# A helical minibinder against a methionine-rich surface

A methionine on one helix of the Flavobacterium lumazine-binding protein sits among side chains from the first and third helices of a 64-residue minibinder. More methionines flank it, and a target strand runs past the loop following the binder's first helix.

Target sequence: MRKLFAMLAIMSITLFVSCGKESGPEGVAKSFIESTTKGDFDEAKKYCDETTGQMIGMAGGMMTPEQKAEAKKKDVKVEIISSDVKEDKAVVKYKVIAEGEDSAEKTMDLKKVDGDWKVTMNKEGKK

Starting binder: SSDDDDTILYIIIQIVIRLLQDNNIDDETKKKILDELEEIAKKIGGERAKKVIKFIKFVKKAIS

In silico complex, binder last:
Amino acid sequence: MRKLFAMLAIMSITLFVSCGKESGPEGVAKSFIESTTKGDFDEAKKYCDETTGQMIGMAGGMMTPEQKAEAKKKDVKVEIISSDVKEDKAVVKYKVIAEGEDSAEKTMDLKKVDGDWKVTMNKEGKK
Amino acid sequence: SSDDDDTILYIIIQIVIRLLQDNNIDDETKKKILDELEEIAKKIGGERAKKVIKFIKFVKKAIS
């Protein structure tokens, strides 16, 4: 009885902690935007499909060390406004709050790849 | 002039990334902007500009 209650309490605490950095479409979108804005393109590739990762990798490969260092210094905040999830596709609405960025609402497209949400910026699967 | 070229090429890269992330701009408008950025990179020339042109061409294909 005590062990069962302790396990339920631990599971509840774990769920609350997990809400801060989710593997759902909102959490994945947030991680991708933060990584790309800070110039951490190796990290960003974890959160997107292969074609998007190739584009981001090309962008990262063209930045100088000084440009990457400046990007890393940015104080970036990503506000998730909402998401619309339909089966294996999602659209996340968000804002980026950083110096030199507008605060307009933006959207990010995601699709599920092998059970994992991935950012997609290409049209290959959009029919 | 070399430092100016690197700055312009960096600005081009940032504009392309912003175009990719902006679903409020239609694909035909994105393509026209990408065509103009490609022409600017061609006029700059050099190894880094060649990489930027390759990146722009890849992006145009991905959004088509």
């Amino acid at each position: 009885m005590r062990k069962l209650f302790a396990m339920l309490a631990i599971m509840s605490i774990t769920l609350f902690v997990s809400c801060g950095k989710e593997s759902g479409p909102e959490g994945v979108a947030k991680s991708f935007i933060e990584s790309t804005t800070k110039g951490d393109f190796d990290e960003a590739k974890k959160y997107c499909d292969e074609t998007t990762g190739q584009m981001i990798g090309m962008a990262g490969g063209m930045m100088t060390p000084e440009q990457k260092a400046e990007a890393k210094k940015k104080d970036v905040k990503v506000e998730i406004i909402s998401s619309d999830v339909k089966e294996d596709k999602a659209v996340v609405k968000y804002k980026v709050i950083a110096e030199g960025e507008d605060s307009a609402e933006k959207t990010m497209d995601l699709k599920k790849v092998d059970g994992d949400w991935k950012v997609t910026m290409n049209k290959e699967g959009k029919k | 002039s070399s430092d100016d070229d690197d700055t312009i090429l960096y600005i081009i890269i940032q504009i392309v990334i912003r175009l990719l992330q902006d679903n409020n701009i239609d694909d035909e408008t994105k393509k026209k902007i990408l065509d103009e950025l490609e022409e600017i990179a061609k006029k700059i020339g050099g190894e880094r500009a060649k990489k930027v042109i390759k990146f722009i061409k890849f992006v145009k294909k991905a959004i088509s």

All structures here are computed, and every outcome is a prediction drawn from them, not a measurement. Each step makes substitutions in the binder and is compared with the best design so far.

## Around target M62 and the nearby loop

Step 1 is I13W+R48Y. Binder I13 rests on target A59 and M62, while R48 hydrogen-bonds to target Q67 and the M62 backbone. The variant is a poorer predicted binder, with no reliable placement on the target. Crowding by the rings or loss of arginine's bonds could be responsible.

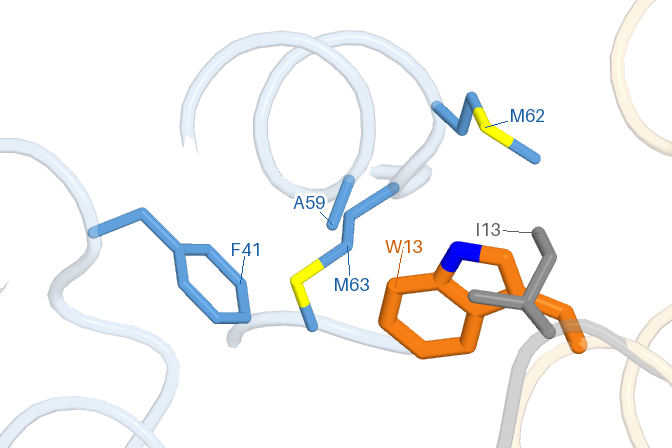
Binder I13W near target F41, A59, M62 and M63, with the old side chain gray, the new one orange and target residues blue. In every panel, a dashed line is a polar contact in that particular model; only those that persist from model to model count as bonds in the text.

Step 2, I13L+L20Y, changes the same isoleucine and a leucine lying against target M55 and M121. It scores below the start. The complex is too uncertain to show which substitution is at fault.

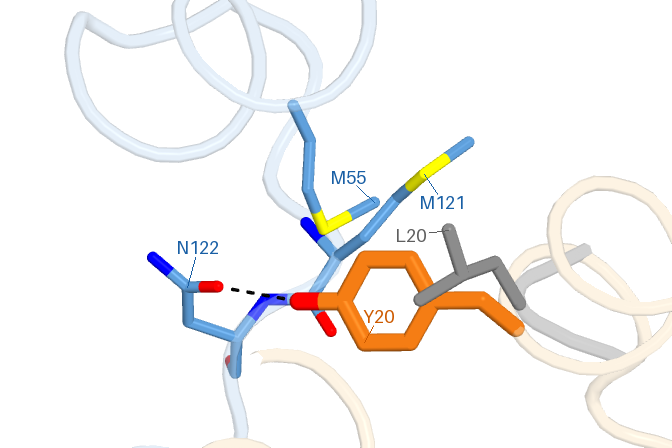
Binder L20Y near target M55, M121 and N122.

In step 3, N23D+N24L, the outgoing N23 hydrogen-bonds to target T107 and D109, and N24 grazes target E105. The modelled interaction gets weaker, and no dependable arrangement emerges. Aspartate may be repelled by the like charge of target D109.

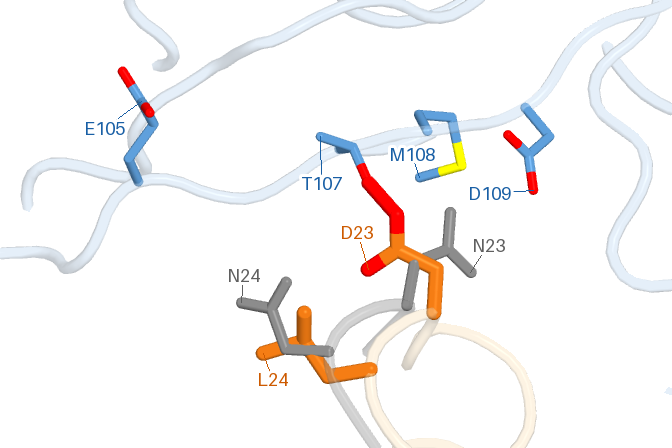
Binder N23D+N24L near target E105, T107, M108 and D109.

Step 4, R48H+K51F, replaces the hydrogen-bonding arginine and a lysine lying along target M62. The pair is predicted to be damaging. The binder's position is again unresolved, leaving the cause open.

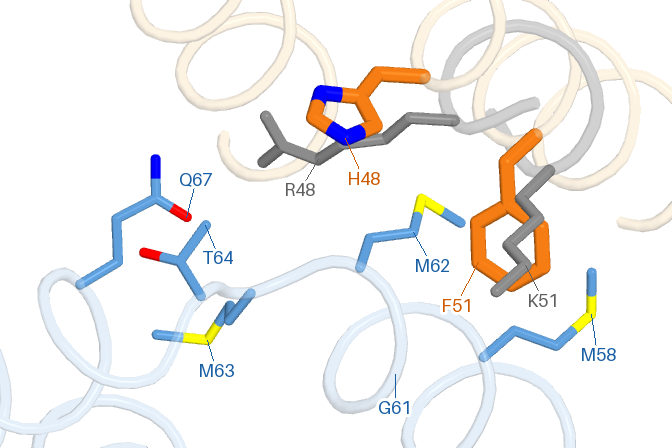
Binder R48H+K51F near target M58, M62 and Q67.

## The helical face from target M55 to Q67

Step 5 is Y10F+K54E, where Y10 covers target M63 and Q67 and K54 leans on target M58. The pair is predicted to be tolerated, without gain. F10 keeps both contacts, suggesting the hydroxyl is dispensable, while E54 only brushes M58.

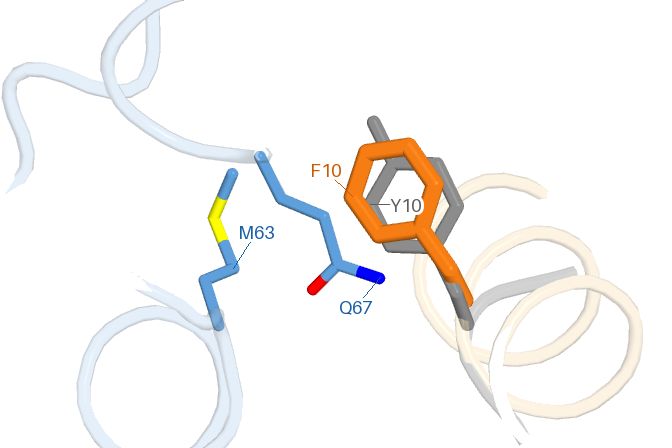
Binder Y10F near target M63 and Q67.

Step 6, Y10T+V52L, alters that tyrosine and a valine touching target M62. It scores about level with the start. T10 hardly reaches target Q67 and L52 stays on M62, so the ring seems inessential, unless leucine compensates.

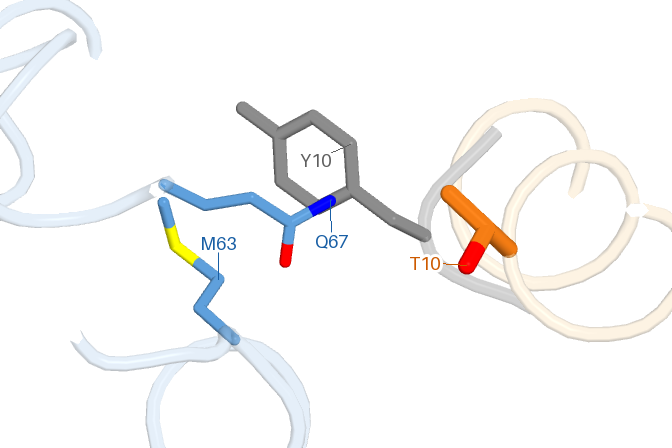
Binder Y10T near target M63 and Q67.

Step 7, K54M+V59W, exchanges residues that meet target M58 and M55, respectively. The modelled interaction is essentially unchanged. M54 has no lasting contact, and W59 spans target M55 and M121. Binder L20 and A62 lose M55, perhaps offsetting the gain. The starting design stays in place.

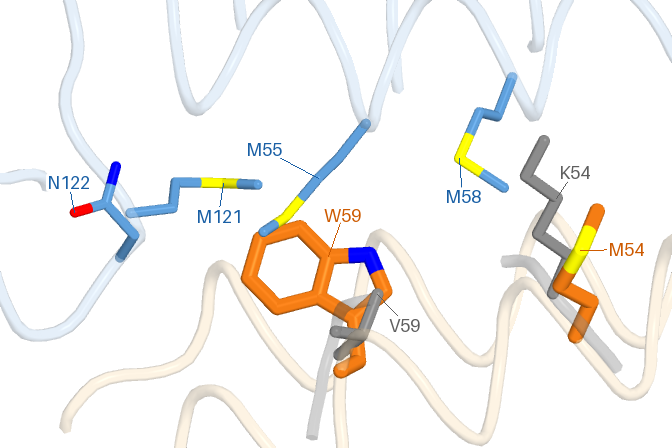
Binder V59W+K54M near target M55, M58, M121 and N122.

Step 8 is F55W+I63M. Binder F55 nestles among target M55, M58, A59 and M62, while binder I63 skims target M121 and K123. The result is a far better predicted binder, and both substitutions are carried forward. W55 still contacts M58, A59 and M62 and hydrogen-bonds to the backbone of target M55, whereas the binder's new methionine finds no stable partner. Tryptophan is the likelier contributor, since its ring offers both a broad surface for flexible methionines and an NH donor that phenylalanine lacks.

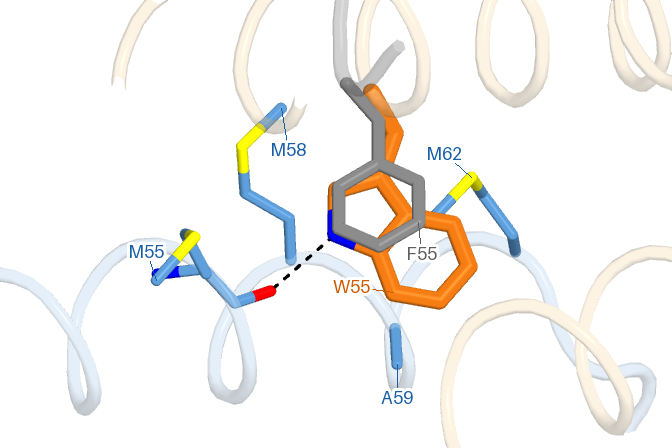
Binder F55W near target M55, M58, A59 and M62.

## The target strand and the adjoining helices

Step 9 is N24S+A62V. By now N24 lies against target T107, bonding to it through its own backbone, and A62 touches target M55. The modelled interaction gets much stronger, and this becomes the best design so far. S24 preserves the T107 contacts, while V62 reaches target T51 as well as M55. Valine's extra methyl groups may fill space that alanine leaves empty, though serine could also contribute.

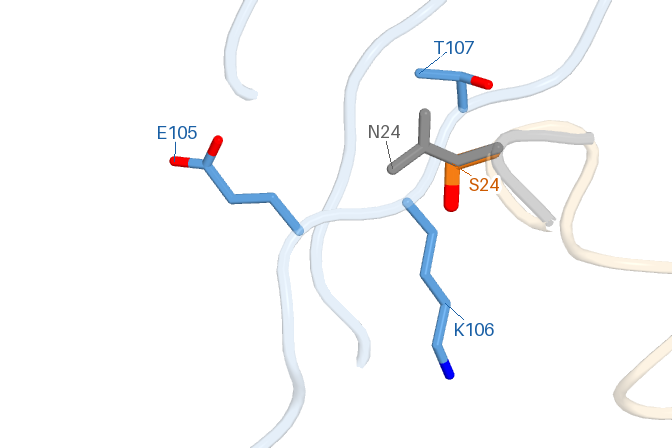
Binder N24S near target E105, K106 and T107.

Step 10, N23S+M63I, restores isoleucine at a position now without lasting contact and replaces an asparagine bonded to the target's T107 backbone and D109. It is predicted to be advantageous, and both substitutions are kept. I63 remains disengaged. S23 retains the old bonds and adds others to T107 and the backbone of target M108. A short hydroxyl side chain probably fits closer to the strand than an amide can.

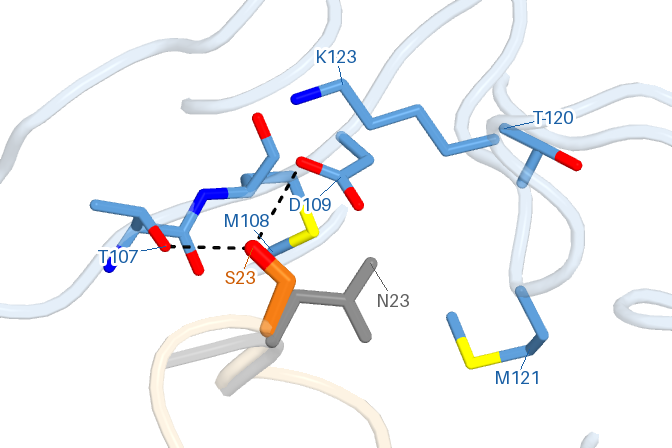
Binder N23S near target T107, M108 and D109.

In step 11, D3P+I17L, D3 has no regular partner, while I17 sits against target T36 and F41. The variant scores below the best design so far. P3 is also unengaged, L17 keeps only F41, and binder L20 loses target I56. Isoleucine's branching near the backbone may suit this spot better, though proline could have its own cost.

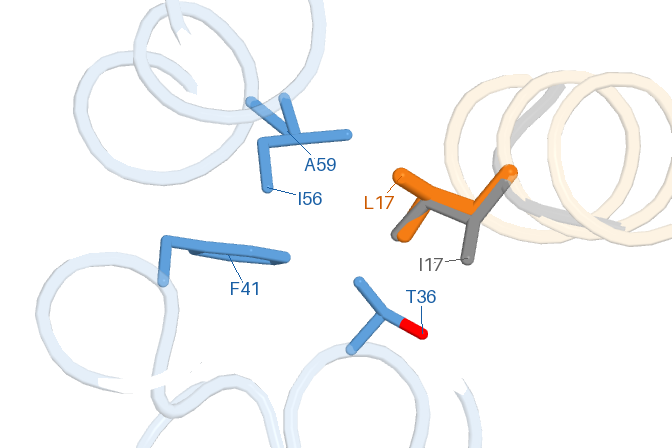
Binder I17L near target T36, F41, I56 and A59.

Step 12 is D22N+K54R, with D22 against target K106 and K54 now clear of the target. The pair is predicted to be neutral and is not adopted. N22 holds the K106 contact and R54 stays free, so a negative charge at 22 appears unnecessary.

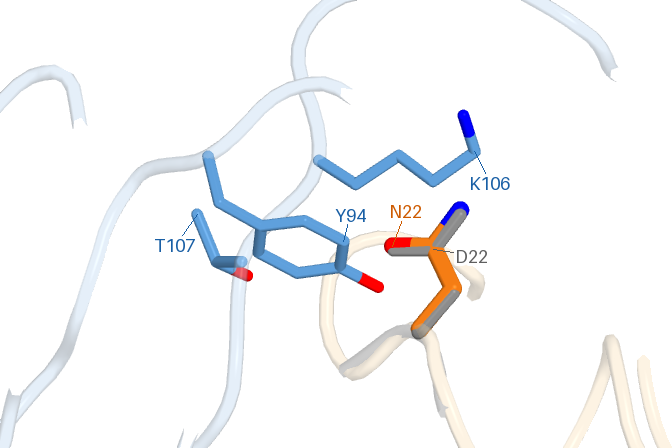
Binder D22N near target Y94, K106 and T107.

Step 13 is Q21M+L37H. Q21 hydrogen-bonds to target T36 and T37, and through its backbone to target Y94; L37 lies outside the interface. This is a poorer predicted binder. H37 stays outside, and M21 instead meets target F32, T52, M108 and M121. Nonpolar contact apparently fails to repay the lost bonds, although histidine might also disturb the binder's fold.

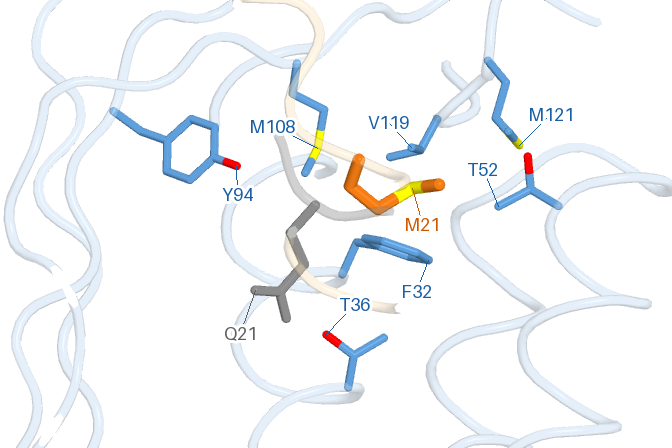
Binder Q21M near target F32, T36, T52, Y94, M108 and M121.

Step 14, I17L+D22N, revisits the residues touching target T36 and F41, and target K106. The modelled interaction gets weaker. N22 keeps K106, while L17 trades T36 for target A59, and binder L20 again loses target I56. Because D22N was tolerated in step 12, leucine is the probable cause.

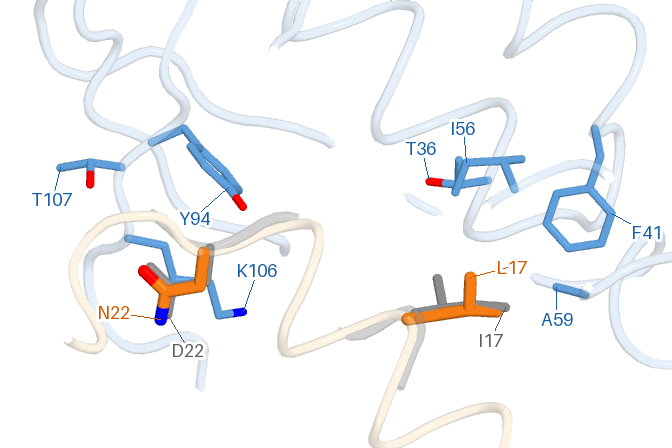
Binder I17L+D22N near target T36, F41, A59 and K106.

Step 15, D22A+K51A, shortens the side chains lying on target K106 and M62. It is predicted to be severely damaging. Both alanines keep those neighbors, but binder S23 loses hydrogen bonds to target T107 and M108 while gaining one to the D109 backbone. The loop may have shifted along the strand, though neither substitution is tested alone.

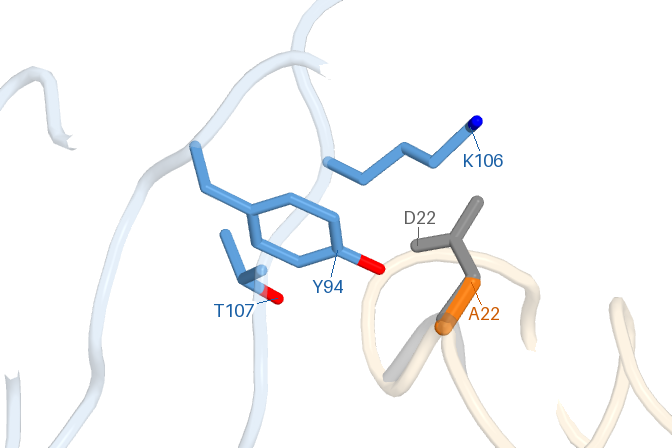
Binder D22A near target Y94, K106 and T107.

## The methionine helix and its margins

Step 16 is I13Y+R48P. I13 now contacts target M62 and M63, and R48 bonds to target Q67 and the M62 backbone. The design scores below the best design so far. Y13 adds target F41 and A59, but P48 loses hold of the target and binder I17 leaves target T36. Proline cannot donate arginine's bonds, and tyrosine may displace its neighbors.

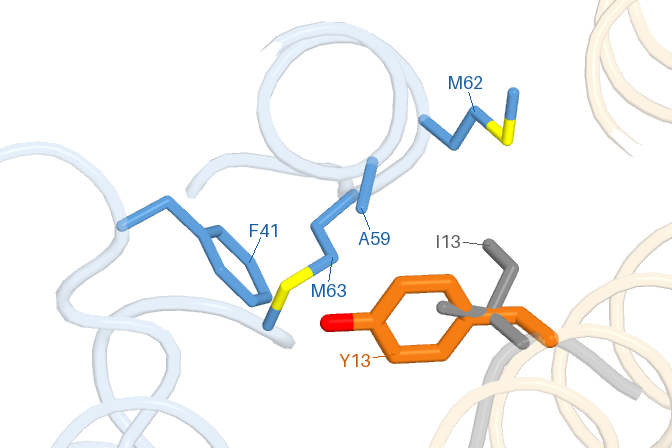
Binder I13Y near target F41, A59, M62 and M63.

Step 17, S23N+V62A, reverts the serine bonded along target T107 to D109 and the valine touching target T51 and M55. The modelled interaction weakens. N23 gains bonds to target T120 and K123 but gives up M108 and some bonding to T107, while A62 loses T51. This agrees with steps 9 and 10 without separating the two effects.

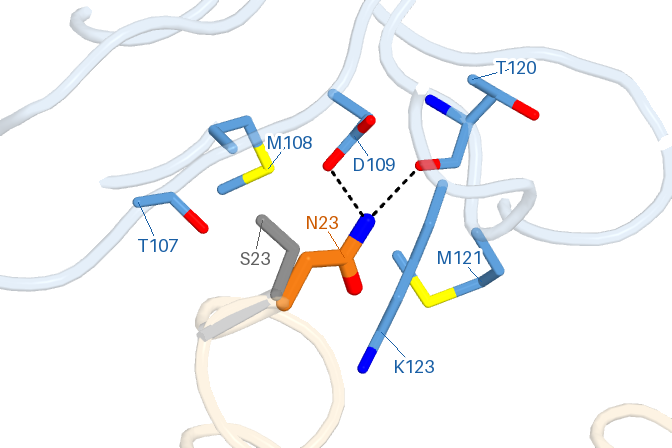
Binder S23N near target T107, M108, D109, T120 and K123.

Step 18, R48H+F58I, changes the arginine bonded to target M62 and Q67 and a ring covering target Q54, M55 and M58. The result is a far poorer predicted binder. H48 keeps only the M62 backbone bond, and I58 touches only M58. Shorter reach and the loss of a flat aromatic face may both matter.

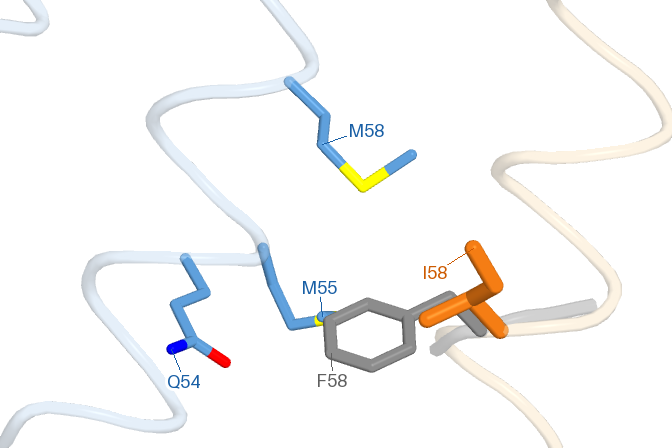
Binder F58I near target Q54, M55 and M58.

Step 19, K51M+V52G, alters two neighbors of target M62. The pair is predicted to be tolerated, with no advantage, and is not kept. Binder M51 contacts target G61 and M62, while G52 scarcely meets M62. Lysine's hydrocarbon stem may matter more here than its charge.

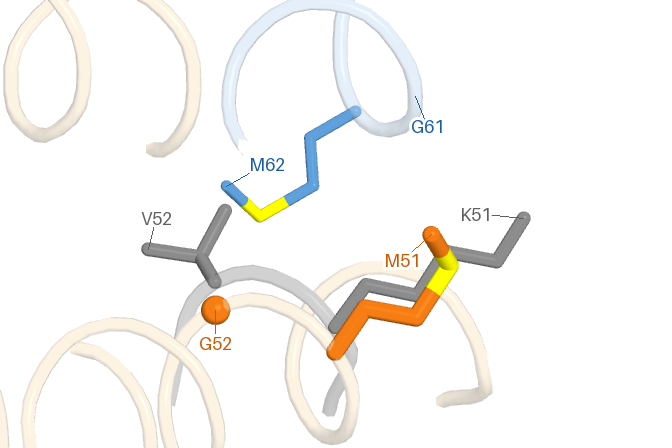
Binder K51M+V52G near target G61 and M62.

## What the surface favors

The best design overall comes from step 10. It carries N23S+N24S+F55W+A62V and is a far better predicted binder than the start.

Final binder: SSDDDDTILYIIIQIVIRLLQDSSIDDETKKKILDELEEIAKKIGGERAKKVIKWIKFVKKVIS

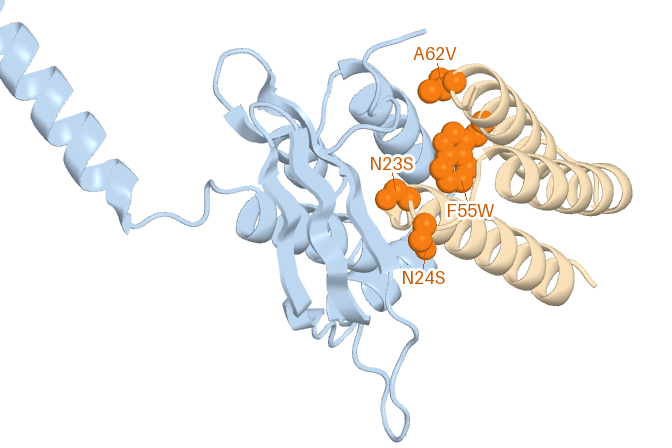
The final complex, with the target pale blue, the binder pale orange and side chains that differ from the start as orange spheres.

Against the target's methionine helix, the predictions favor aromatic and branched binder side chains: W55, which also bonds to the target backbone, F58 beside it, and V62 at target T51 and M55. They favor isoleucine at binder positions 13 and 17. Polar contacts border this patch, with binder R48 at target M62 and Q67, Q21 at target T36 and T37, and a small hydroxyl at position 23 against the T107 to D109 strand. Binder positions 10, 52 and 54 appear permissive.

Since the substitutions come in pairs, these individual preferences are inferences. The predictions argue against large rings at binder position 13, leucine at 17, replacing the hydrogen-bonding side chains at 21 and 48, and trimming 22 and 51 to alanine together.